Side-chain changes in a minibinder against a CdiI immunity protein domain-containing protein

The target was the CdiI immunity protein domain-containing protein from Leminorella, and the binder was a 91-residue helical minibinder. The structures and the effects on binding described here came from a prediction model's view of the interface, not from the lab, and whether any of these designs really binds is unknown.

Target sequence: MNTAIRSLTEIESQLTTPTFFDFLQHIDLYSALDARDEADFDERWMAEFDRLSQETFSEEVNRLIDRLRELAFKGAYRVIQDADAAARVSDDVELIAKSLALGEEESWPTAFLWASYRRGELPH

Starting design: MSEEEERFERAKRRFLRRRKFILARTGALPEELREAVAEVISGGLSNPEGRAQVLRLLYAIMIAAIYLDEEDKEEAAEQQAERIEELFRSQ

Predicted complex (target, then binder):
Amino acid sequence: MNTAIRSLTEIESQLTTPTFFDFLQHIDLYSALDARDEADFDERWMAEFDRLSQETFSEEVNRLIDRLRELAFKGAYRVIQDADAAARVSDDVELIAKSLALGEEESWPTAFLWASYRRGELPH
Amino acid sequence: MSEEEERFERAKRRFLRRRKFILARTGALPEELREAVAEVISGGLSNPEGRAQVLRLLYAIMIAAIYLDEEDKEEAAEQQAERIEELFRSQ
């Protein structure tokens, strides 16, 4: 419980950094989004979504995950003014948050998705 | 099945799985959005790539409506709706 909240609070701190999503201005955004629609990324993403959807989280953890989704959407939208792209970023953050709340350090959402964002890259 | 048709089927599955999240926040879909979803699923656009794109844009409108303030969400909705209309116009 406290470990999950601590992990998610750390993510929140990073997501609220004003420059966290600035990298979105410097990438070939639509090429990256198209790559995410290919079967190998899309099927893995959906498999991780399905896996994490089977987990039960406390009400407090769920509210924090919702807040992280909102912060990610707004942060990305402010930078790129594109709701489609911002929605995809928000959906990624949901998977990342759930994975980190479970303490998963080597999972695909933590080791690939979140690591990509921390490097200033859109995962694809 | 072609790659474009597979992408549409995945986009449809993703949309339907995420619809529960949207309904929990909004209660019900606005009639215009509900009708657009139904038209896309029933094959209103001839190409699967166009159908997949419309579903993603409709999803984006719904998410923006949950998170953005009134001015920004109306602008976001207008932007995506114009892209959707262009897809229907182009065939």

In the predicted complex, the starting design lay mainly along helices 1 and 3 of the binder. Helix 1 carried a row of arginines facing an acidic stretch of the target: Arg7 paired with Glu38, Arg10 with Asp42, Arg17 with Asp50 and Arg25 with Asp66. Helix 3 supplied a less polar face, where Ala60 packed against the target's Ala83 and Asp84, Ile63 against Phe73 and Ala87, and Tyr67 against Arg69, Glu70 and Phe73. Leu68, in the loop that follows, covered the target's Phe73 and Tyr77, and helix 4 added edge contacts through Ala76, Gln79, Gln80 and Arg83. This design served as the first template.

The first mutant had phenylalanine in place of Tyr67, on helix 3. The change was predicted to be harmful, so the template stayed as it was. Tyr67 had hydrogen-bonded to the target's Arg69 while packing on Arg69, Glu70 and Phe73. Phenylalanine kept all the packing but, lacking a hydroxyl, could not keep the hydrogen bond, which may account for the loss. Arg14 also lost its packing on the target's Trp45.

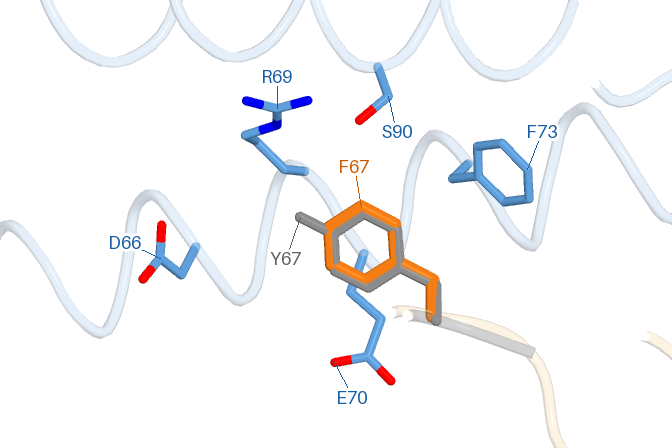
Phenylalanine in place of Tyr67 (orange, old side chain gray) near the target's Arg69, Glu70 and Phe73 (blue). In every panel, a dashed line is a polar contact in that particular model; the text counts only contacts that most of the models share.

The next mutant combined lysine in place of Arg25, glutamine in place of Leu57 and glutamate in place of Ala64. Together these were predicted to be harmful, and the template was kept. Lys25 preserved the salt bridge with the target's Asp66, and Glu64 still packed on Phe73, but Gln57 made only slight contact with Asp84, where Leu57 had packed. Leu68 also lost its packing on Phe73 and Tyr77. A plausible reason is that polar side chains weakened the less polar face of helix 3, though the three changes cannot be separated.

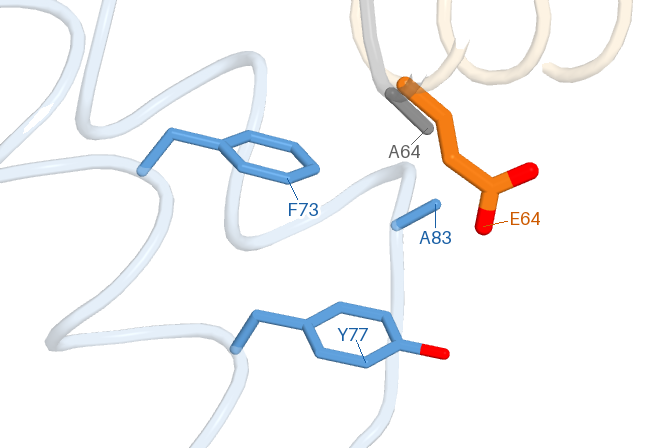
Glutamate in place of Ala64, with the target's Phe73, Tyr77 and Ala83.

Tyrosine was then placed at three positions at once, in place of Phe21, Ala60 and Asp72. The prediction for this mutant was strongly harmful, and the template did not change. Tyr21 gained hydrogen bonds to the target's Asp66 and Arg69. Tyr60, however, shifted its packing from Ala83 and Asp84 to Asp84, Ala87 and Arg88, while Leu57, Tyr59 and Ile63 each lost packing nearby. The bulk of Tyr60 may have disturbed a close-fitting part of helix 3; Tyr72 made no lasting contact.

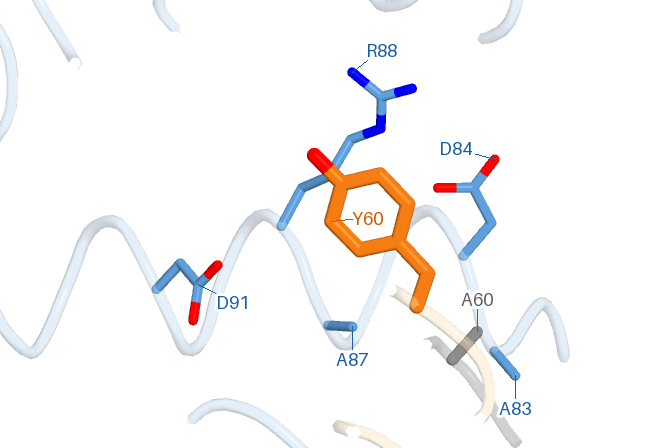
Tyrosine in place of Ala60, with the target's Ala83, Asp84, Ala87, Arg88 and Asp91.

In the following mutant, histidine stood in place of Arg56, on helix 3. This single change was predicted to be helpful, and it was carried into the template. Arg56 had formed a salt bridge with the target's Asp37 but also sat close to Arg88, a like charge. His56 gave up the salt bridge and packed on Arg88 instead. Relief from the repulsion between two arginines is a likely reason.

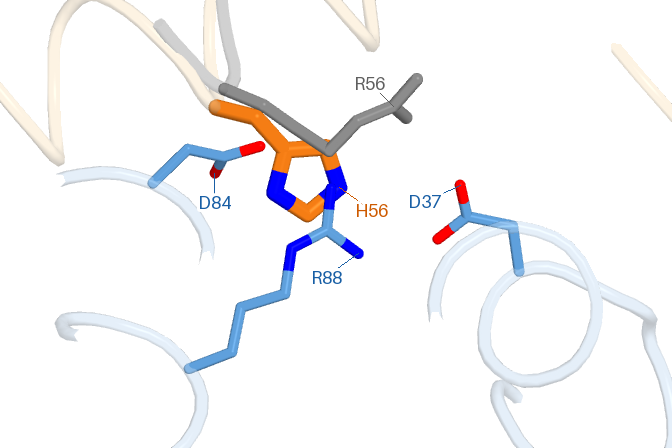
Histidine in place of Arg56, with the target's Asp37, Asp84 and Arg88.

On the new template, tyrosine in place of His56 was combined with tryptophan in place of Leu68 and valine in place of Ala76. The set was predicted to be strongly harmful and was not kept. The template had His56 on the target's Arg88, Leu68 on Phe73 and Tyr77, and Ala76 on Tyr77. The mutant's placement on the target was too uncertain to read any contacts from it, so they cannot say which change mattered.

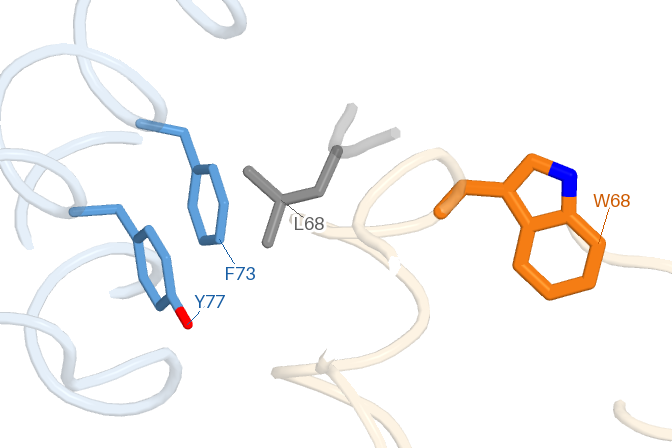
Tryptophan in place of Leu68, laid onto the earlier design's pose, with the target's Phe73 and Tyr77.

Position 67 was changed again, this time to glutamine in place of Tyr67. Alone, this was predicted to be strongly harmful, and the template remained. Gln67 still packed on the target's Glu70 and Phe73 but lost Arg69. Arg7 gained a salt bridge with Asp37, which evidently did not compensate. The loss of the aromatic ring is the simplest explanation.

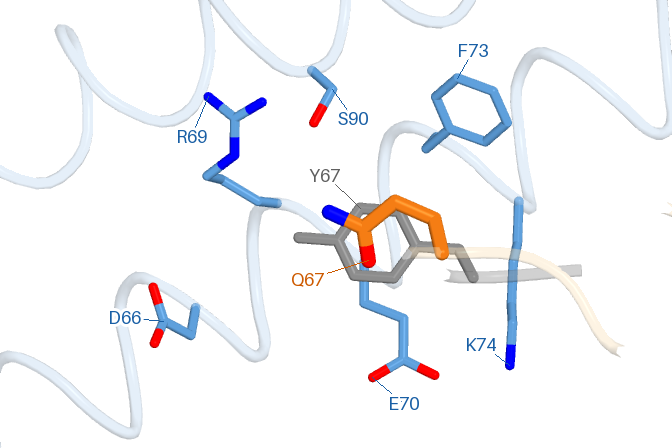
Glutamine in place of Tyr67, with the target's Arg69, Glu70 and Phe73.

Another mutant carried tryptophan in place of Phe21, phenylalanine in place of Tyr67 and methionine in place of Gln80. As a group, these were predicted to be harmless, with no gain to carry forward. Phe21 had no lasting contact in this template, whereas Trp21 packed on the target's Arg69 and hydrogen-bonded to Asp66. Phe67 kept the packing of Tyr67, and Met80 still packed on Ala83. The new contacts at position 21 may have offset a cost elsewhere, but the set does not show this directly.

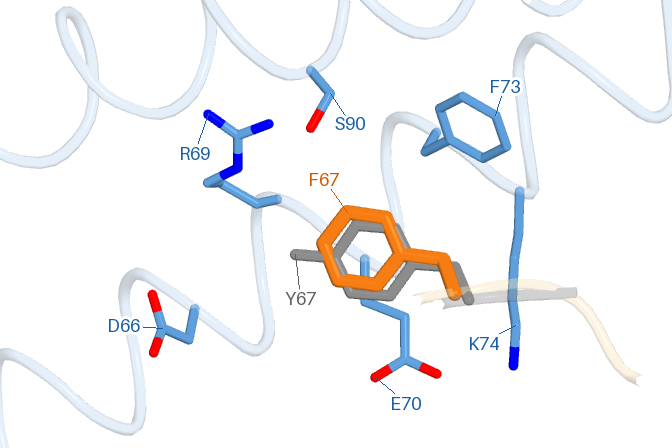
Phenylalanine in place of Tyr67, with the target's Arg69, Glu70 and Phe73.

Asparagine in place of Ala60 came next, and it was predicted to be strongly harmful; the template was unchanged. Asn60 kept the packing on the target's Ala83 and Asp84 and even added a hydrogen bond to Asp84. Around it, though, His56, Leu57 and Tyr59 lost packing on Arg88, Asp84 and Ala87 respectively. A larger, polar side chain probably suited this tight spot poorly, despite its extra bond.

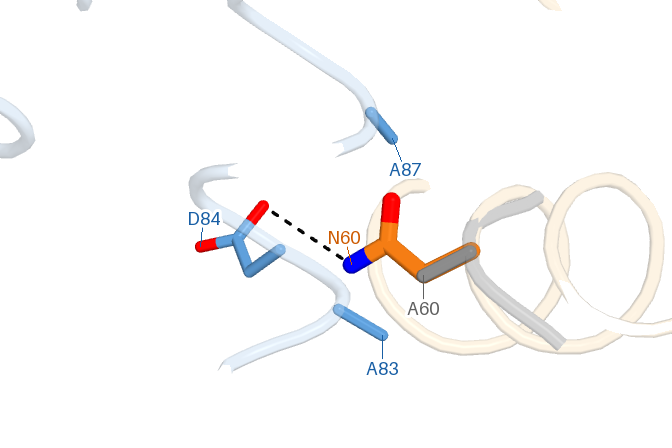
Asparagine in place of Ala60, with the target's Ala83, Asp84 and Ala87.

A mutant with leucine in place of Phe21, on helix 1, was predicted to be harmful and was set aside. Phe21 made no lasting contact in the template, and Leu21 only grazed the target's Asp66 and Arg69. The contacts therefore do little to explain the drop.

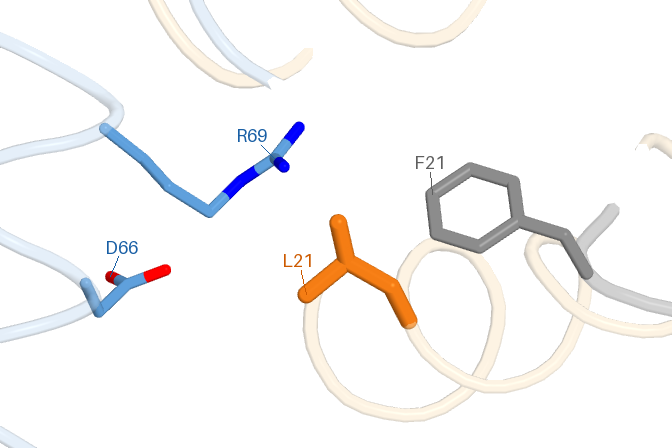
Leucine in place of Phe21, the old binder laid onto the new pose, with the target's Asp66 and Arg69.

Three changes on helix 1 were then made together: lysine in place of Arg13, lysine in place of Arg14 and tryptophan in place of Phe21. The combination was predicted to be helpful, and all three entered the template. Arg13 had made no lasting contact and Arg14 had made little. Lys13 now packed on the target's Met46 and paired with Asp50, while Lys14 packed on Trp45 and Met46 and paired with Asp91. Trp21 packed on Arg69. The added charge pairing and packing may explain the gain, but no single change can claim it.

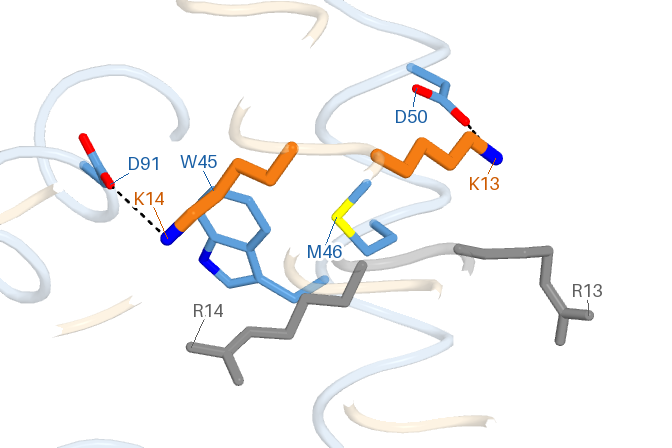
Lysines in place of Arg13 and Arg14, the old binder laid onto the new pose, with the target's Trp45, Met46, Asp50 and Asp91.

On this template, glutamate in place of Lys13, tryptophan in place of Arg25 and tyrosine in place of His56 were tested as a set. They were predicted to be strongly harmful, and none was retained. Glu13 lost both the salt bridge with the target's Asp50 and the packing on Met46, and Trp25 lost the salt bridge with Asp66. Tyr56 still packed on Arg88 and gained a hydrogen bond to Asp91. Removing two positive charges from an acidic region is a likely cause.

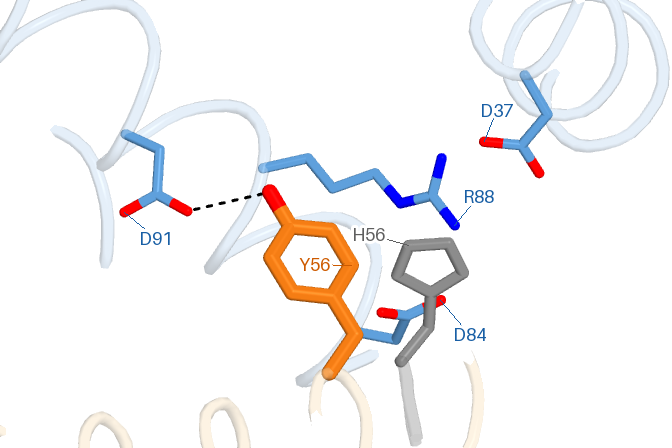
Tyrosine in place of His56, with the target's Asp37, Asp84, Arg88 and Asp91.

Histidine in place of Arg18, leucine in place of Ile63 and phenylalanine in place of Tyr67 formed the next mutant. Its changes were predicted to be harmless overall, so the template stood. His18 replaced salt bridges to the target's Asp91 and Glu94 with a hydrogen bond to Glu94. Leu63 kept the packing on Phe73 and Ala87, and Phe67 lost only the hydrogen bond to Arg69. Trp21 gained contact with Asp66, which perhaps balanced the losses.

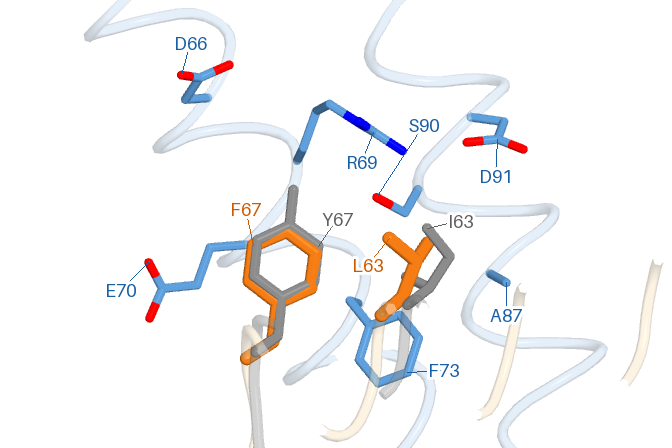
Phenylalanine in place of Tyr67 and leucine in place of Ile63, with the target's Arg69, Phe73 and Ala87.

Histidine in place of Arg18 was also examined by itself. In this setting it was predicted to be harmful, and Arg18 was kept. His18 still packed on the target's Phe49 and hydrogen-bonded to Asp91, but the salt bridges with Asp91 and Glu94 were gone, as was the one between Lys14 and Asp91. Weaker charge pairing is a reasonable explanation.

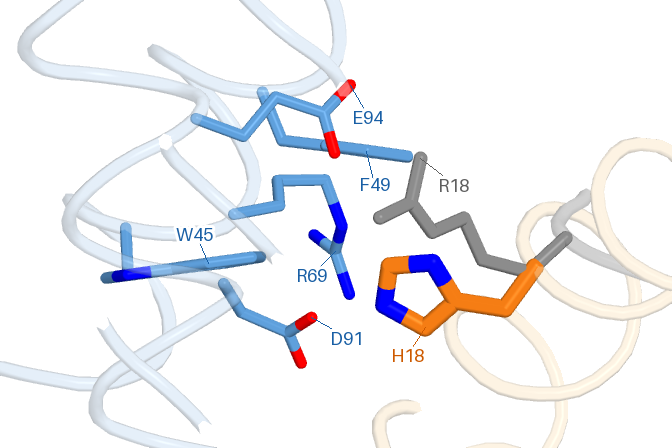
Histidine in place of Arg18, with the target's Phe49, Arg69, Asp91 and Glu94.

With glutamine in place of Arg10, also on helix 1, the mutant was predicted to be strongly harmful, and the template was retained. Arg10 had paired with the target's Asp42 and Glu43, hydrogen-bonded to the backbone of Asp37 and packed on Met46. Gln10 kept only packing on Asp42. Glutamine has no charge, which fits the loss of both salt bridges.

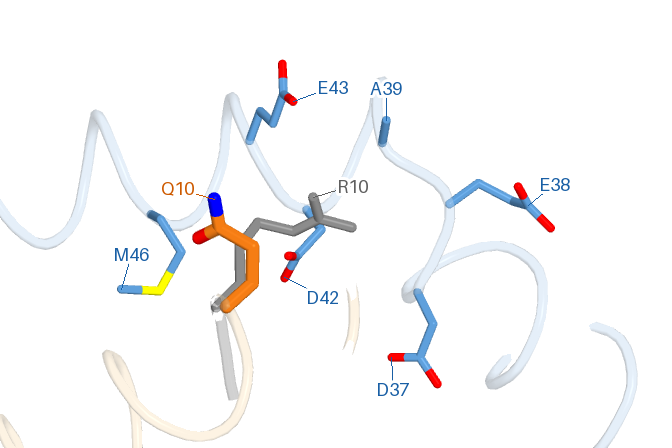
Glutamine in place of Arg10, with the target's Asp37, Asp42, Glu43 and Met46.

The next set was glutamine in place of Arg7, phenylalanine in place of Leu57 and glutamine in place of Leu68. It was predicted to be strongly harmful and went no further. Gln7 lost the salt bridges with the target's Asp34 and Glu38. Phe57 still packed on Asp84, while Gln68 kept Phe73 but lost Tyr77. Lost charge and a more polar loop may both have contributed; the set cannot divide the blame.

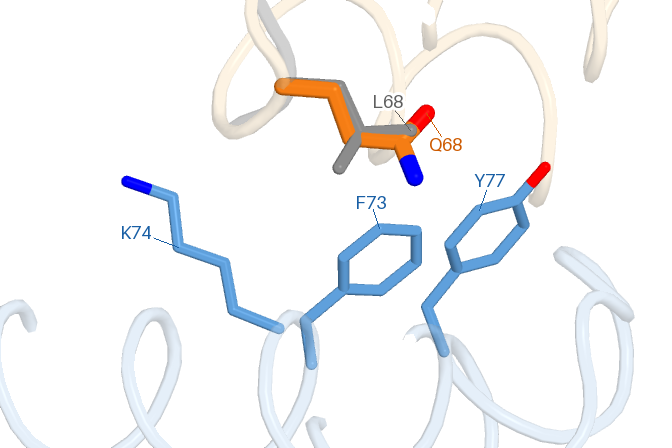
Glutamine in place of Leu68, with the target's Phe73, Lys74 and Tyr77.

Phenylalanine in place of Arg25, valine in place of Ala76 and methionine in place of Arg83 were then combined. This mutant was predicted to be harmful, leaving the template intact. Val76 kept the target's Tyr77 and added packing on Ala83. The uncharged residues at 25 and 83, however, gave up salt bridges with Asp66 and Asp82, a probable source of the loss.

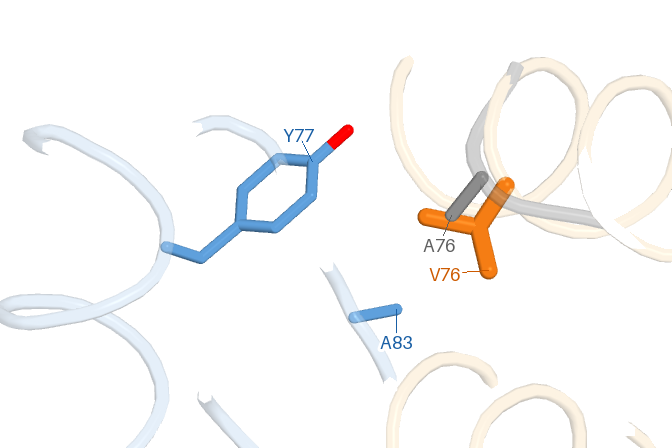
Valine in place of Ala76, with the target's Tyr77 and Ala83.

The last mutant had histidine in place of Arg7. The change was predicted to be harmless, and the template kept its arginine. His7 still packed on the target's Asp37 but lost the salt bridges with Asp34 and Glu38, and Arg10 lost its hydrogen bond to the backbone of Asp37. The contacts alone would suggest a cost, so they do not explain the result.

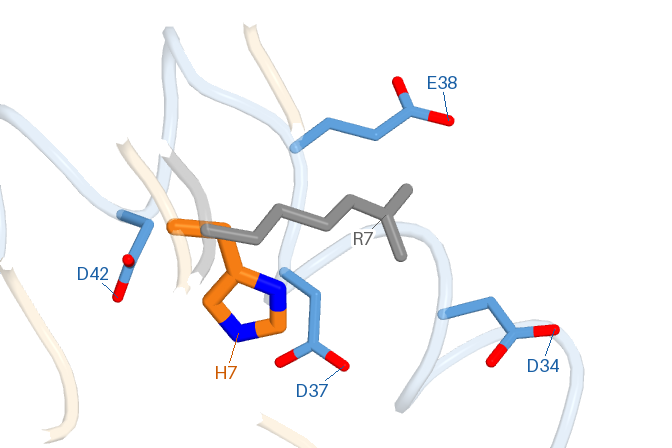
Histidine in place of Arg7, with the target's Asp34, Asp37 and Glu38.

The best design overall was therefore the template with His56, Lys13, Lys14 and Trp21, predicted to bind far better than the starting design.

Final design: MSEEEERFERAKKKFLRRRKWILARTGALPEELREAVAEVISGGLSNPEGRAQVLHLLYAIMIAAIYLDEEDKEEAAEQQAERIEELFRSQ

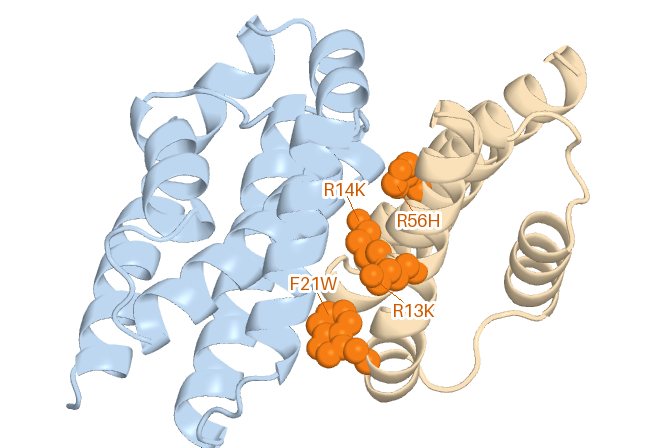
The whole final complex, with the target in pale blue, the binder in pale orange and the side chains that differ from the start as orange spheres.

Taken together, the predictions favor a binder whose helix 1 presents positive charge to the target's acidic residues. Arg10 had the clearest support, since its loss alone was strongly harmful. Arg18 was favored over histidine when tested alone, and lysines at 13 and 14 were favored as part of a set with Trp21. Position 25 also seems to want a positive charge, although every change there came with others. Position 7 was more tolerant, at least of histidine.

On helix 3, the predictions favor a small, nonpolar Ala60, an aromatic residue at 67 and histidine rather than arginine at 56, near the target's Arg88. The value of the hydroxyl on Tyr67 is less certain, because phenylalanine was harmful alone but harmless within two sets. Leu68 is best left nonpolar and of modest size, a tentative lesson drawn only from combinations. What to avoid is negative or uncharged side chains facing the target's acids, and bulk or added polarity at position 60, even when it brings a new hydrogen bond.